Nanobody edits at a tryptophan site on a Hymenobacter oxidase family protein

A tryptophan at the end of a helix marks the site examined here, on a pyridoxamine 5'-phosphate oxidase family protein from Hymenobacter. All structures and binding effects below were computed, and none was measured.

Target sequence: MAEQIAVSHDISKLVDKIKDIRIAMMTTVEPDGTLHSRPMFTHEPEANGTLWFFTEHDSKKIDEVQRDRRINLGYSKPEDNLYVAISGTANVVTDRAKIKELWTESLRGWFPKGQDDPNVALLKVTIDMGEFWDSPNATLLRAYTYAKAVLTGETYKAGPDEHAIVKP

Starting nanobody: QVQLVESGGGLVQAGGSLRLSCAASGSVSSIKNMGWYRQAPGKERELVAAITLSDGSTYYADSVKGRFTISRDNAKNTVYLQMNSLKPEDTAVYYCAAFGDFPGFPYWGQGTQVTVSS

Co-folded model of the target and the binder:
């Protein structure tokens, strides 16, 4: 049976799954081509799929992104069998109005001077492509799927709500 | 990797004082700020005080201003929280936190109980 992977241009499901996880491993490209990753907290995604991350303006990741804007975001929530992979383009944003809009007091530990601290910066990520895997609880589904396959000869096939590629 | 060890918690009568300490070890050069959170039963963890290690700039929650003082000893990689005029509502587990290069991801200590009795 030929493998079928749903392809969508609608990012709404992808965004909803990102909201459910929030914590990503962001991978950037170093000047020597090395891939480096660190955890990043995803701010509430915009309806159009734009992702925002707070960072320090004087961090090395700012220089890396300015040199090579390609990034990857890996999201995982193993307890829900939920995984998301994002290929994106990052831009550095220091606009004070946008920083004030997104600011939360939980950031005060990194920026004790508050939202007006000149070292506050944002990474704006545009999603170029995303892929997600969102399976139901595997234990119960595996038992049901095995019994159905034995009785009917059908193999379990993930629907577009469980596995899809999104090209916005 | 950063390890944080708190000490100084305990039981104290209202109006009393306690001094909390938090010693950082491991990759301490990556730490830029340190602070104290507290969490009472059934409540969200809240930031009480923070200090910028490089210049000593401080932040205090309104509920503790004038009563609590955060300070640092950079030679020992240690921060202190001097808690004066304690009230029963200050009763909580107090957590040391360290803030490095990745906003949203503090390093946490194990916590120390502070109980203020009337």
């Amino acid at each position: 049976m030929a493998e079928q992977i749903a392809v969508s241009h609608d990012i709404s499901k992808l965004v909803d799954k990102i909201k459910d996880i929030r914590i990503a491993m962001m991978t950037t490209v170093e000047p020597d081509g090395t891939l480096h990753s660190r955890p990043m907290f995803t701010h509430e995604p915009e309806a159009n799929g734009t992702l925002w991350f707070f960072t320090e303006h004087d961090s090395k990741k700012i220089d890396e992104v300015q040199r090579d804007r390609r990034i990857n975001l890996g999201y995982s929530k193993p307890e829900d069998n939920l995984y998301v992979a994002i290929s994106g383009t990052a831009n550095v944003v220091t606009d004070r109005a946008k920083i004030k809009e997104l600011w939360t007091e939980s950031l005060r530990g990194w920026f004790p001077k508050g939202q007006d601290d000149p070292n506050v910066a944002l990474l704006k990520v545009t999603i170029d492509m995303g892929e997600f895997w969102d399976s139901p609880n595997a234990t119960l589904l595996r038992a049901y799927t095995y019994a159905k396959a034995v009785l009917t000869g059908e193999t379990y096939k993930a629907g577009p709500d469980e596995h899809a590629i999104v090209k916005p | 990797q950063v390890q944080l060890v708190e000490s100084g918690g305990g039981l104290v009568q209202a109006g009393g004082s306690l001094r909390l300490s938090c010693a950082a070890s491991g990759s301490v050069s990556s730490i830029k700020n340190m602070g104290w959170y507290r969490q009472a039963p059934g409540k969200e963890r809240e930031l009480v005080a923070a200090i910028t290690l490089s210049d000593g700039s401080t932040y205090y929650a309104d509920s503790v201003k004038g009563r609590f003082t955060i300070s640092r000893d950079n030679a020992k990689n240690t921060v202190y929280l001097q808690m004066n005029s304690l009230k029963p509502e200050d009763t909580a587990v107090y957590y040391c936190a360290a803030f490095g290069d990745f906003p949203g991801f503090p390093y946490w200590g194990q916590g120390t109980q502070v109980t203020v009795s009337s």

Numbering is sequential along each chain and follows no antibody scheme. The tryptophan, target W110, lies between helical L107, R108 and G109 and a loop carrying F111, P112 and K113. Nearby strands supply I23, P39, M40, F41, F54 and E56. The starting binder laid CDR3 across W110 and these strands, while its N33 hydrogen-bonded to the backbone of target G109 and W110. Each candidate was made from, and compared with, the best design so far, called the parent.

1. K32G+F99N+G100S was predicted to diminish binding greatly. In the parent, K32 of CDR1 formed a salt bridge with target D58, while in CDR3, F99 rested against target G109 and W110 and G100 made a backbone hydrogen bond to W110. The candidate could not be placed reliably. Removing both a charge pair and a nonpolar ring may have been too costly.

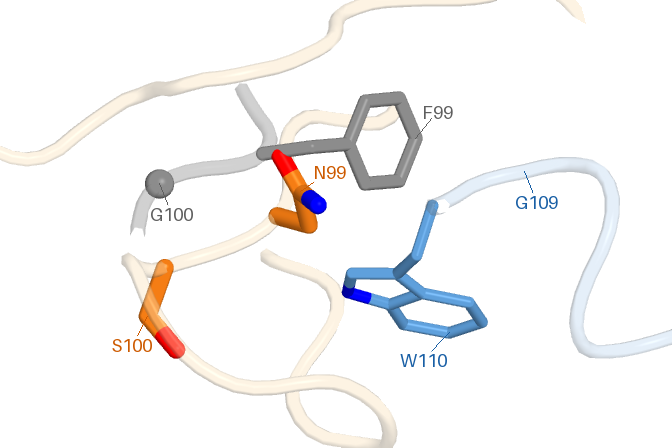
F99N and G100S beside target G109 and W110, with old side chains gray, new ones orange and target residues blue. Throughout, dashed lines are the polar contacts of just the one model drawn; some don't hold up in repeat predictions, and the text doesn't count them.

2. F99Y+G100K+P106E, all in CDR3, left predicted binding about level, and the parent stayed. Y99 still covered target G109 and W110, K100 kept the backbone bond, and E106 lay against W110 as proline had. Tyrosine retains the ring, and a backbone bond needs no particular side chain, which may explain the tolerance.

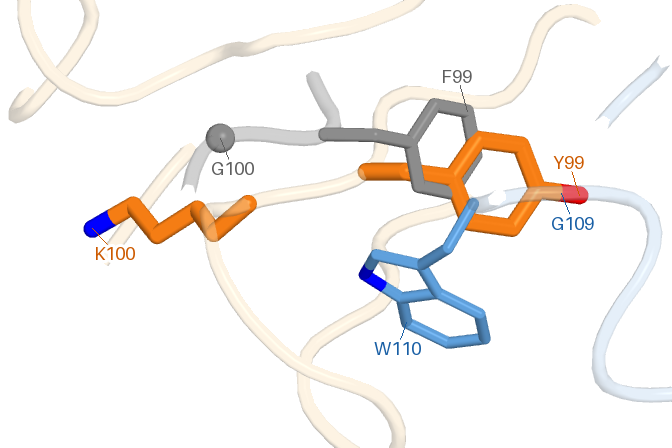
F99Y and G100K beside target G109 and W110.

3. T52V was superior by the score and became the parent. This CDR2 threonine had only grazed target P112, whereas valine settled against it. Exchanging a hydroxyl for a methyl group plausibly suited the nonpolar proline ring. Elsewhere, binder D55 gained a salt bridge with target K113, and binder F102 a backbone bond to W110.

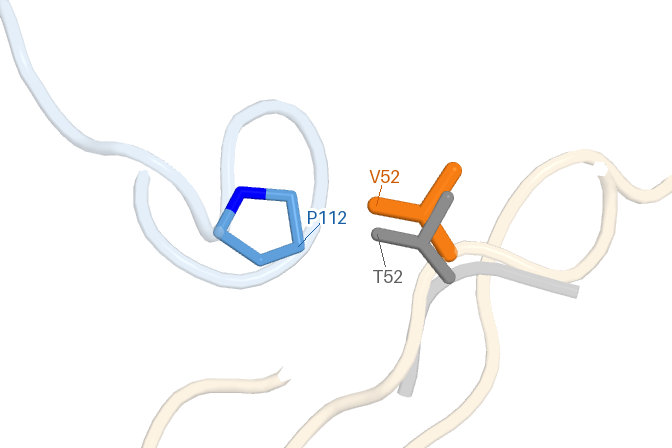
T52V beside target P112.

4. F105L, in CDR3, made no appreciable difference to the score and was not kept. Phenylalanine had touched target I23 and F41; leucine reached P39 and M40 as well, although binder D55 lost its salt bridge. An aliphatic side chain apparently served this hydrophobic patch about as well as a ring.

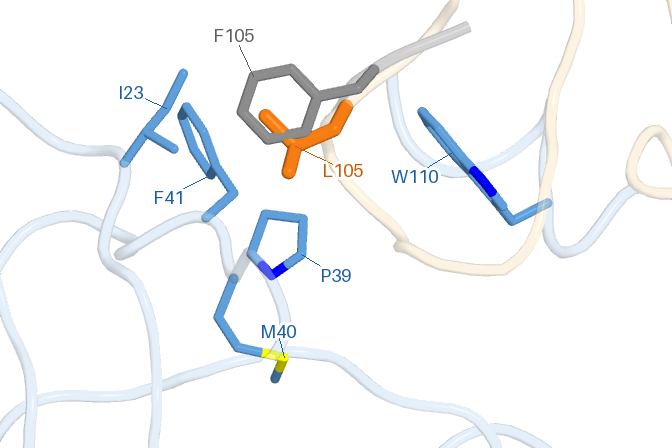
F105L with target I23, P39, M40, F41 and W110.

5. With F99W+F102S+P106L, the candidate was far inferior by the score. The parent's F99 and P106 had both leaned on target W110, and its F102 on R38 and P39. No dependable binding mode emerged. Serine removed much nonpolar surface from CDR3 and leucine removed proline's backbone restraint, but the edits could not be judged separately.

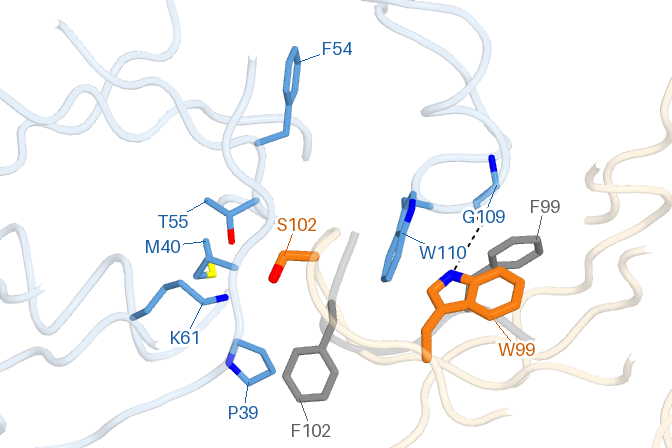
F102S and F99W with target P39, M40, F54, T55, K61, G109 and W110.

6. Y59D+G104S produced little change in predicted binding and was set aside. In CDR2, D59 retained tyrosine's contacts with target R108 and P112 and added a salt bridge to R108. In CDR3, S104 made a backbone bond to target W110, which glycine had scarcely reached. However, the binder shifted, and its G100 and F102 lost their backbone bonds to W110, perhaps cancelling the gains.

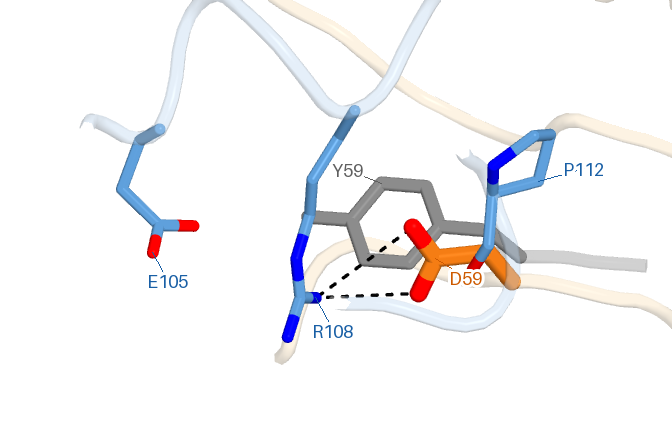
Y59D with target E105, R108 and P112.

7. G100E+F102L was predicted to boost binding, and both edits were carried forward. E100 preserved the backbone bond to target W110. Position 102 left target R38 and P39 to binder P103 and instead nestled among target F54, T55, E56, W110 and F111, trading its backbone bond to W110 for bonds to E56 and K61. Burying leucine among aromatic residues probably helped, although neither edit was tested alone.

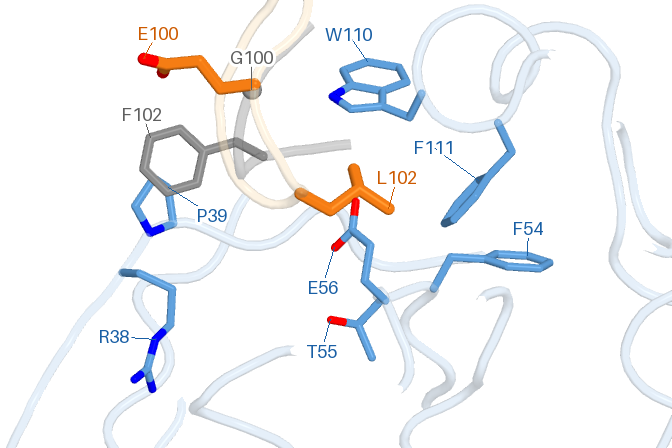
F102L and G100E with target R38, P39, F54, T55, E56, W110 and F111.

8. D55F+F99Y+F105I was predicted to diminish binding sharply. Phenylalanine could not replace the salt bridge from binder D55 to target K113, and β-branched isoleucine may have fitted poorly where F105 had met target I23, P39 and F41. Y99, facing the helix in place of phenylalanine, had been tolerated in candidate 2. With no trustworthy model of the complex, the cause remained uncertain.

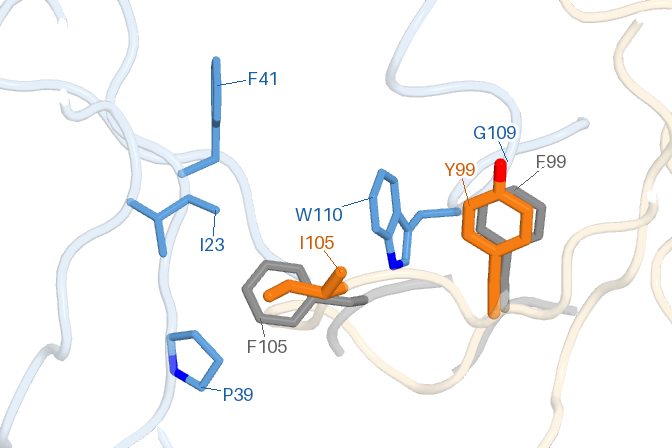
F99Y and F105I with target I23, P39, F41, G109 and W110.

9. D101G+L102F+G104M, all in CDR3, proved superior by the score and gave the next parent. D101 had sat close to the acidic target residues E56 and D58, so glycine presumably relieved repulsion. The restored F102 stayed among target F54, W110 and F111, kept the backbone bond to E56 though not to K61, and reached F41 and L107, suggesting that a ring filled this pocket well. M104 retained the backbone bond to W110 that G104 made in the parent, while E100 lost its own. The gain belonged to the set as a whole.

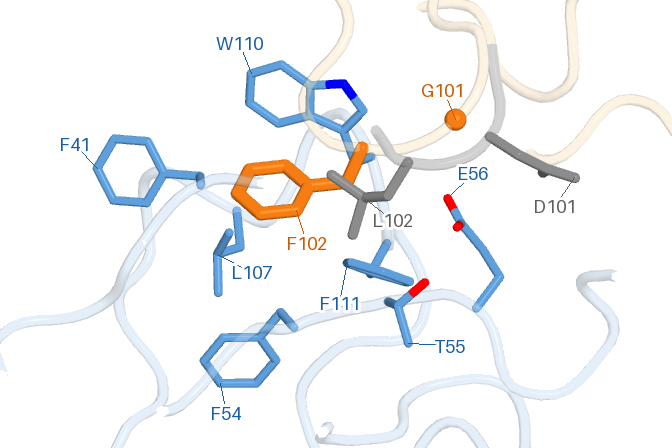
L102F and D101G with target F41, F54, T55, E56, L107, W110 and F111.

10. Y59D+F99H was much inferior by the score. D59 again paired with target R108 and touched P112, but lost tyrosine's nonpolar contact with the arginine. H99 stayed against target G109 and W110 and hydrogen-bonded to the G109 backbone, while binder N33 lost its bond there. Since Y59D had been tolerated in candidate 6, the polar histidine was the likelier cause, though the parent and the accompanying edit differed.

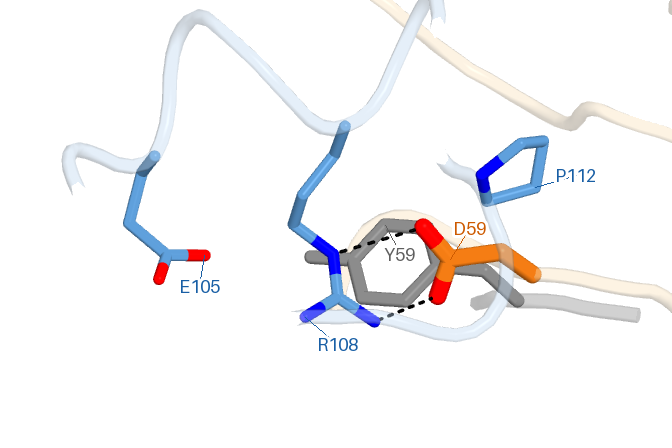
Y59D with target E105, R108 and P112.

11. N33H+Y59K+P103V was predicted to diminish binding severely. In the parent, N33 of CDR1 had bonded to the target backbone at G109 and W110, Y59 had lain against R108 and P112, and P103 had covered P39, M40 and F41. The candidate's position was unresolved. Histidine may have disturbed the hydrogen bonds, lysine may have repelled R108, and valine may have loosened CDR3.

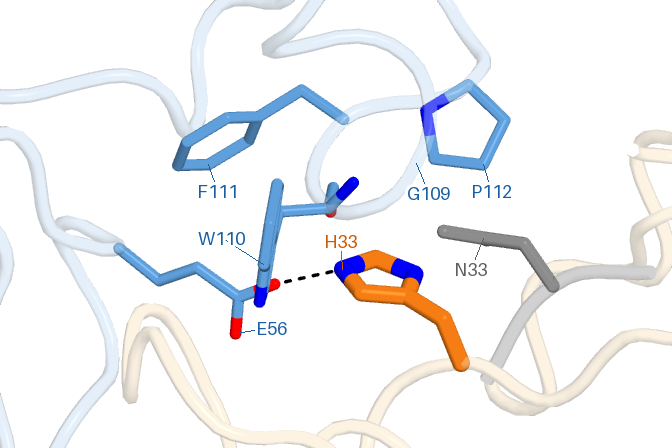
N33H with target E56, G109, W110, F111 and P112.

12. S57E, in CDR2, was essentially neutral by the score, so serine remained. Both side chains touched target K113. Despite its complementary charge, glutamate formed no salt bridge with this lysine, which already had a partner in binder D55.

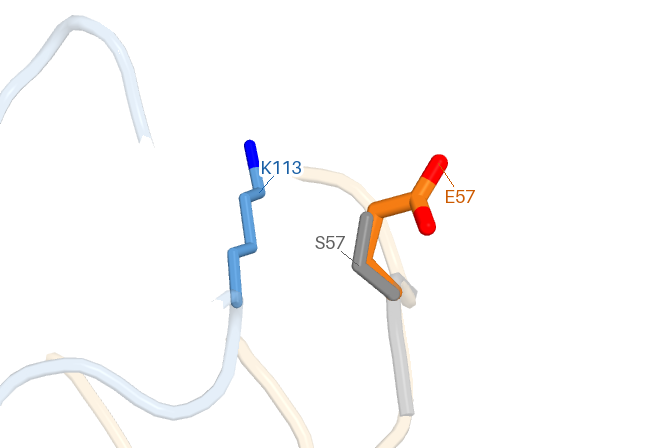
S57E beside target K113.

13. After G101P, predicted binding was about the same, and the edit was not adopted. Like glycine, proline only brushed target E56 and W110, although binder E100 regained its backbone bond to W110. This marginal position seemed to accept either a flexible or a rigid uncharged residue.

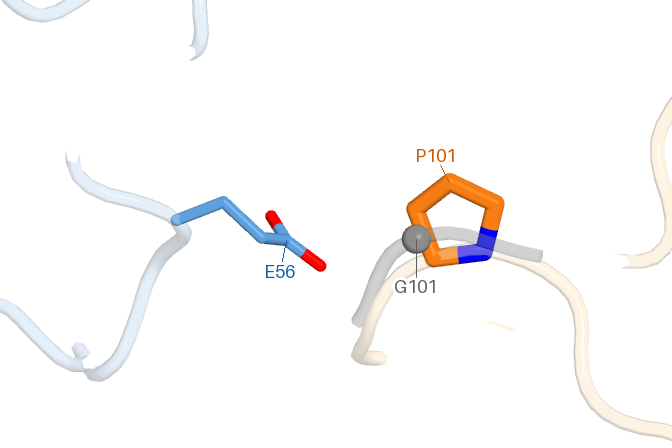
G101P beside target E56.

14. F99Y+G101R+F102R was inferior by the score. Y99 kept its contacts with target G109 and W110, R101 gained a salt bridge with target D58, and binder K32 gained another with E56. R102, however, lay outside the aromatic pocket, only skimming target H36, R38, K60 and K61, and binder M104 lost its backbone bond to W110. The new charge pairs apparently could not repay the loss of the buried ring.

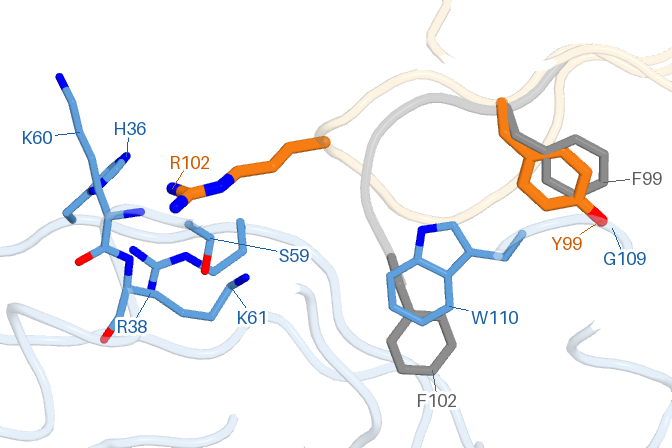
F102R and F99Y, with the old binder laid onto the new pose, beside target H36, R38, S59, K60, K61, G109 and W110.

15. F99W alone left the score nearly unchanged, and the parent was retained. The larger ring met the same target residues, G109 and W110. This suggested that the loss in candidate 5 owed more to its other edits, although that parent was different.

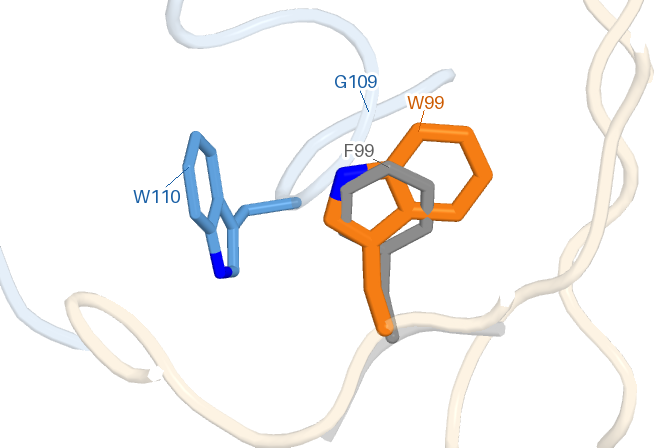
F99W beside target G109 and W110.

16. F99L likewise had little predicted effect and was not kept. Leucine covered target G109 and W110 as phenylalanine had, implying that nonpolar surface mattered more here than aromaticity.

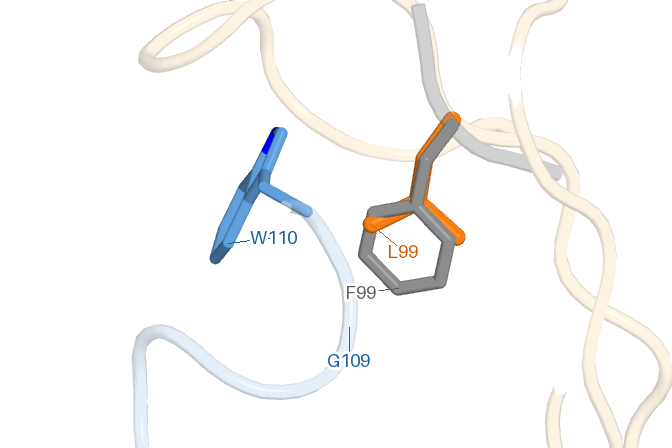
F99L beside target G109 and W110.

Candidate 9 was the best design overall, far superior to the start by the score and with a confidently predicted interface. Its net edits were T52V+G100E+D101G+G104M, position 102 having returned to phenylalanine.

Final nanobody: QVQLVESGGGLVQAGGSLRLSCAASGSVSSIKNMGWYRQAPGKERELVAAIVLSDGSTYYADSVKGRFTISRDNAKNTVYLQMNSLKPEDTAVYYCAAFEGFPMFPYWGQGTQVTVSS

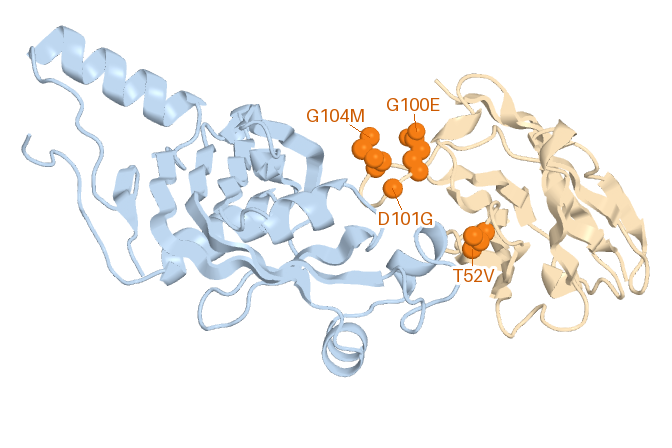
The whole final complex, with the target pale blue, the binder pale orange and side chains that differ from the start as orange spheres.

The predictions favored a binder that surrounded target W110 with nonpolar side chains and backbone hydrogen bonds. Binder position 102 was best served by a hydrophobic residue, phenylalanine in the best design, among target F41, F54, L107, W110 and F111, with P103 covering the adjacent strand. Position 99 accepted phenylalanine, tryptophan or leucine against G109 and W110. Binder N33 and the backbone of position 104 supplied hydrogen bonds to this part of the target. In CDR2, valine was preferred to threonine at 52 against target P112, the only gain traced to a single edit, while binder D55 paired with K113 and Y59 lay against R108.

The predictions also favored a small uncharged residue at binder position 101, near target E56 and D58. They argued against serine or arginine at 102, asparagine or histidine at 99, and replacing N33, D55 or P103, although each warning rested on combined edits. Added salt bridges were a poor guide to predicted binding, especially when nonpolar contact was surrendered to make them.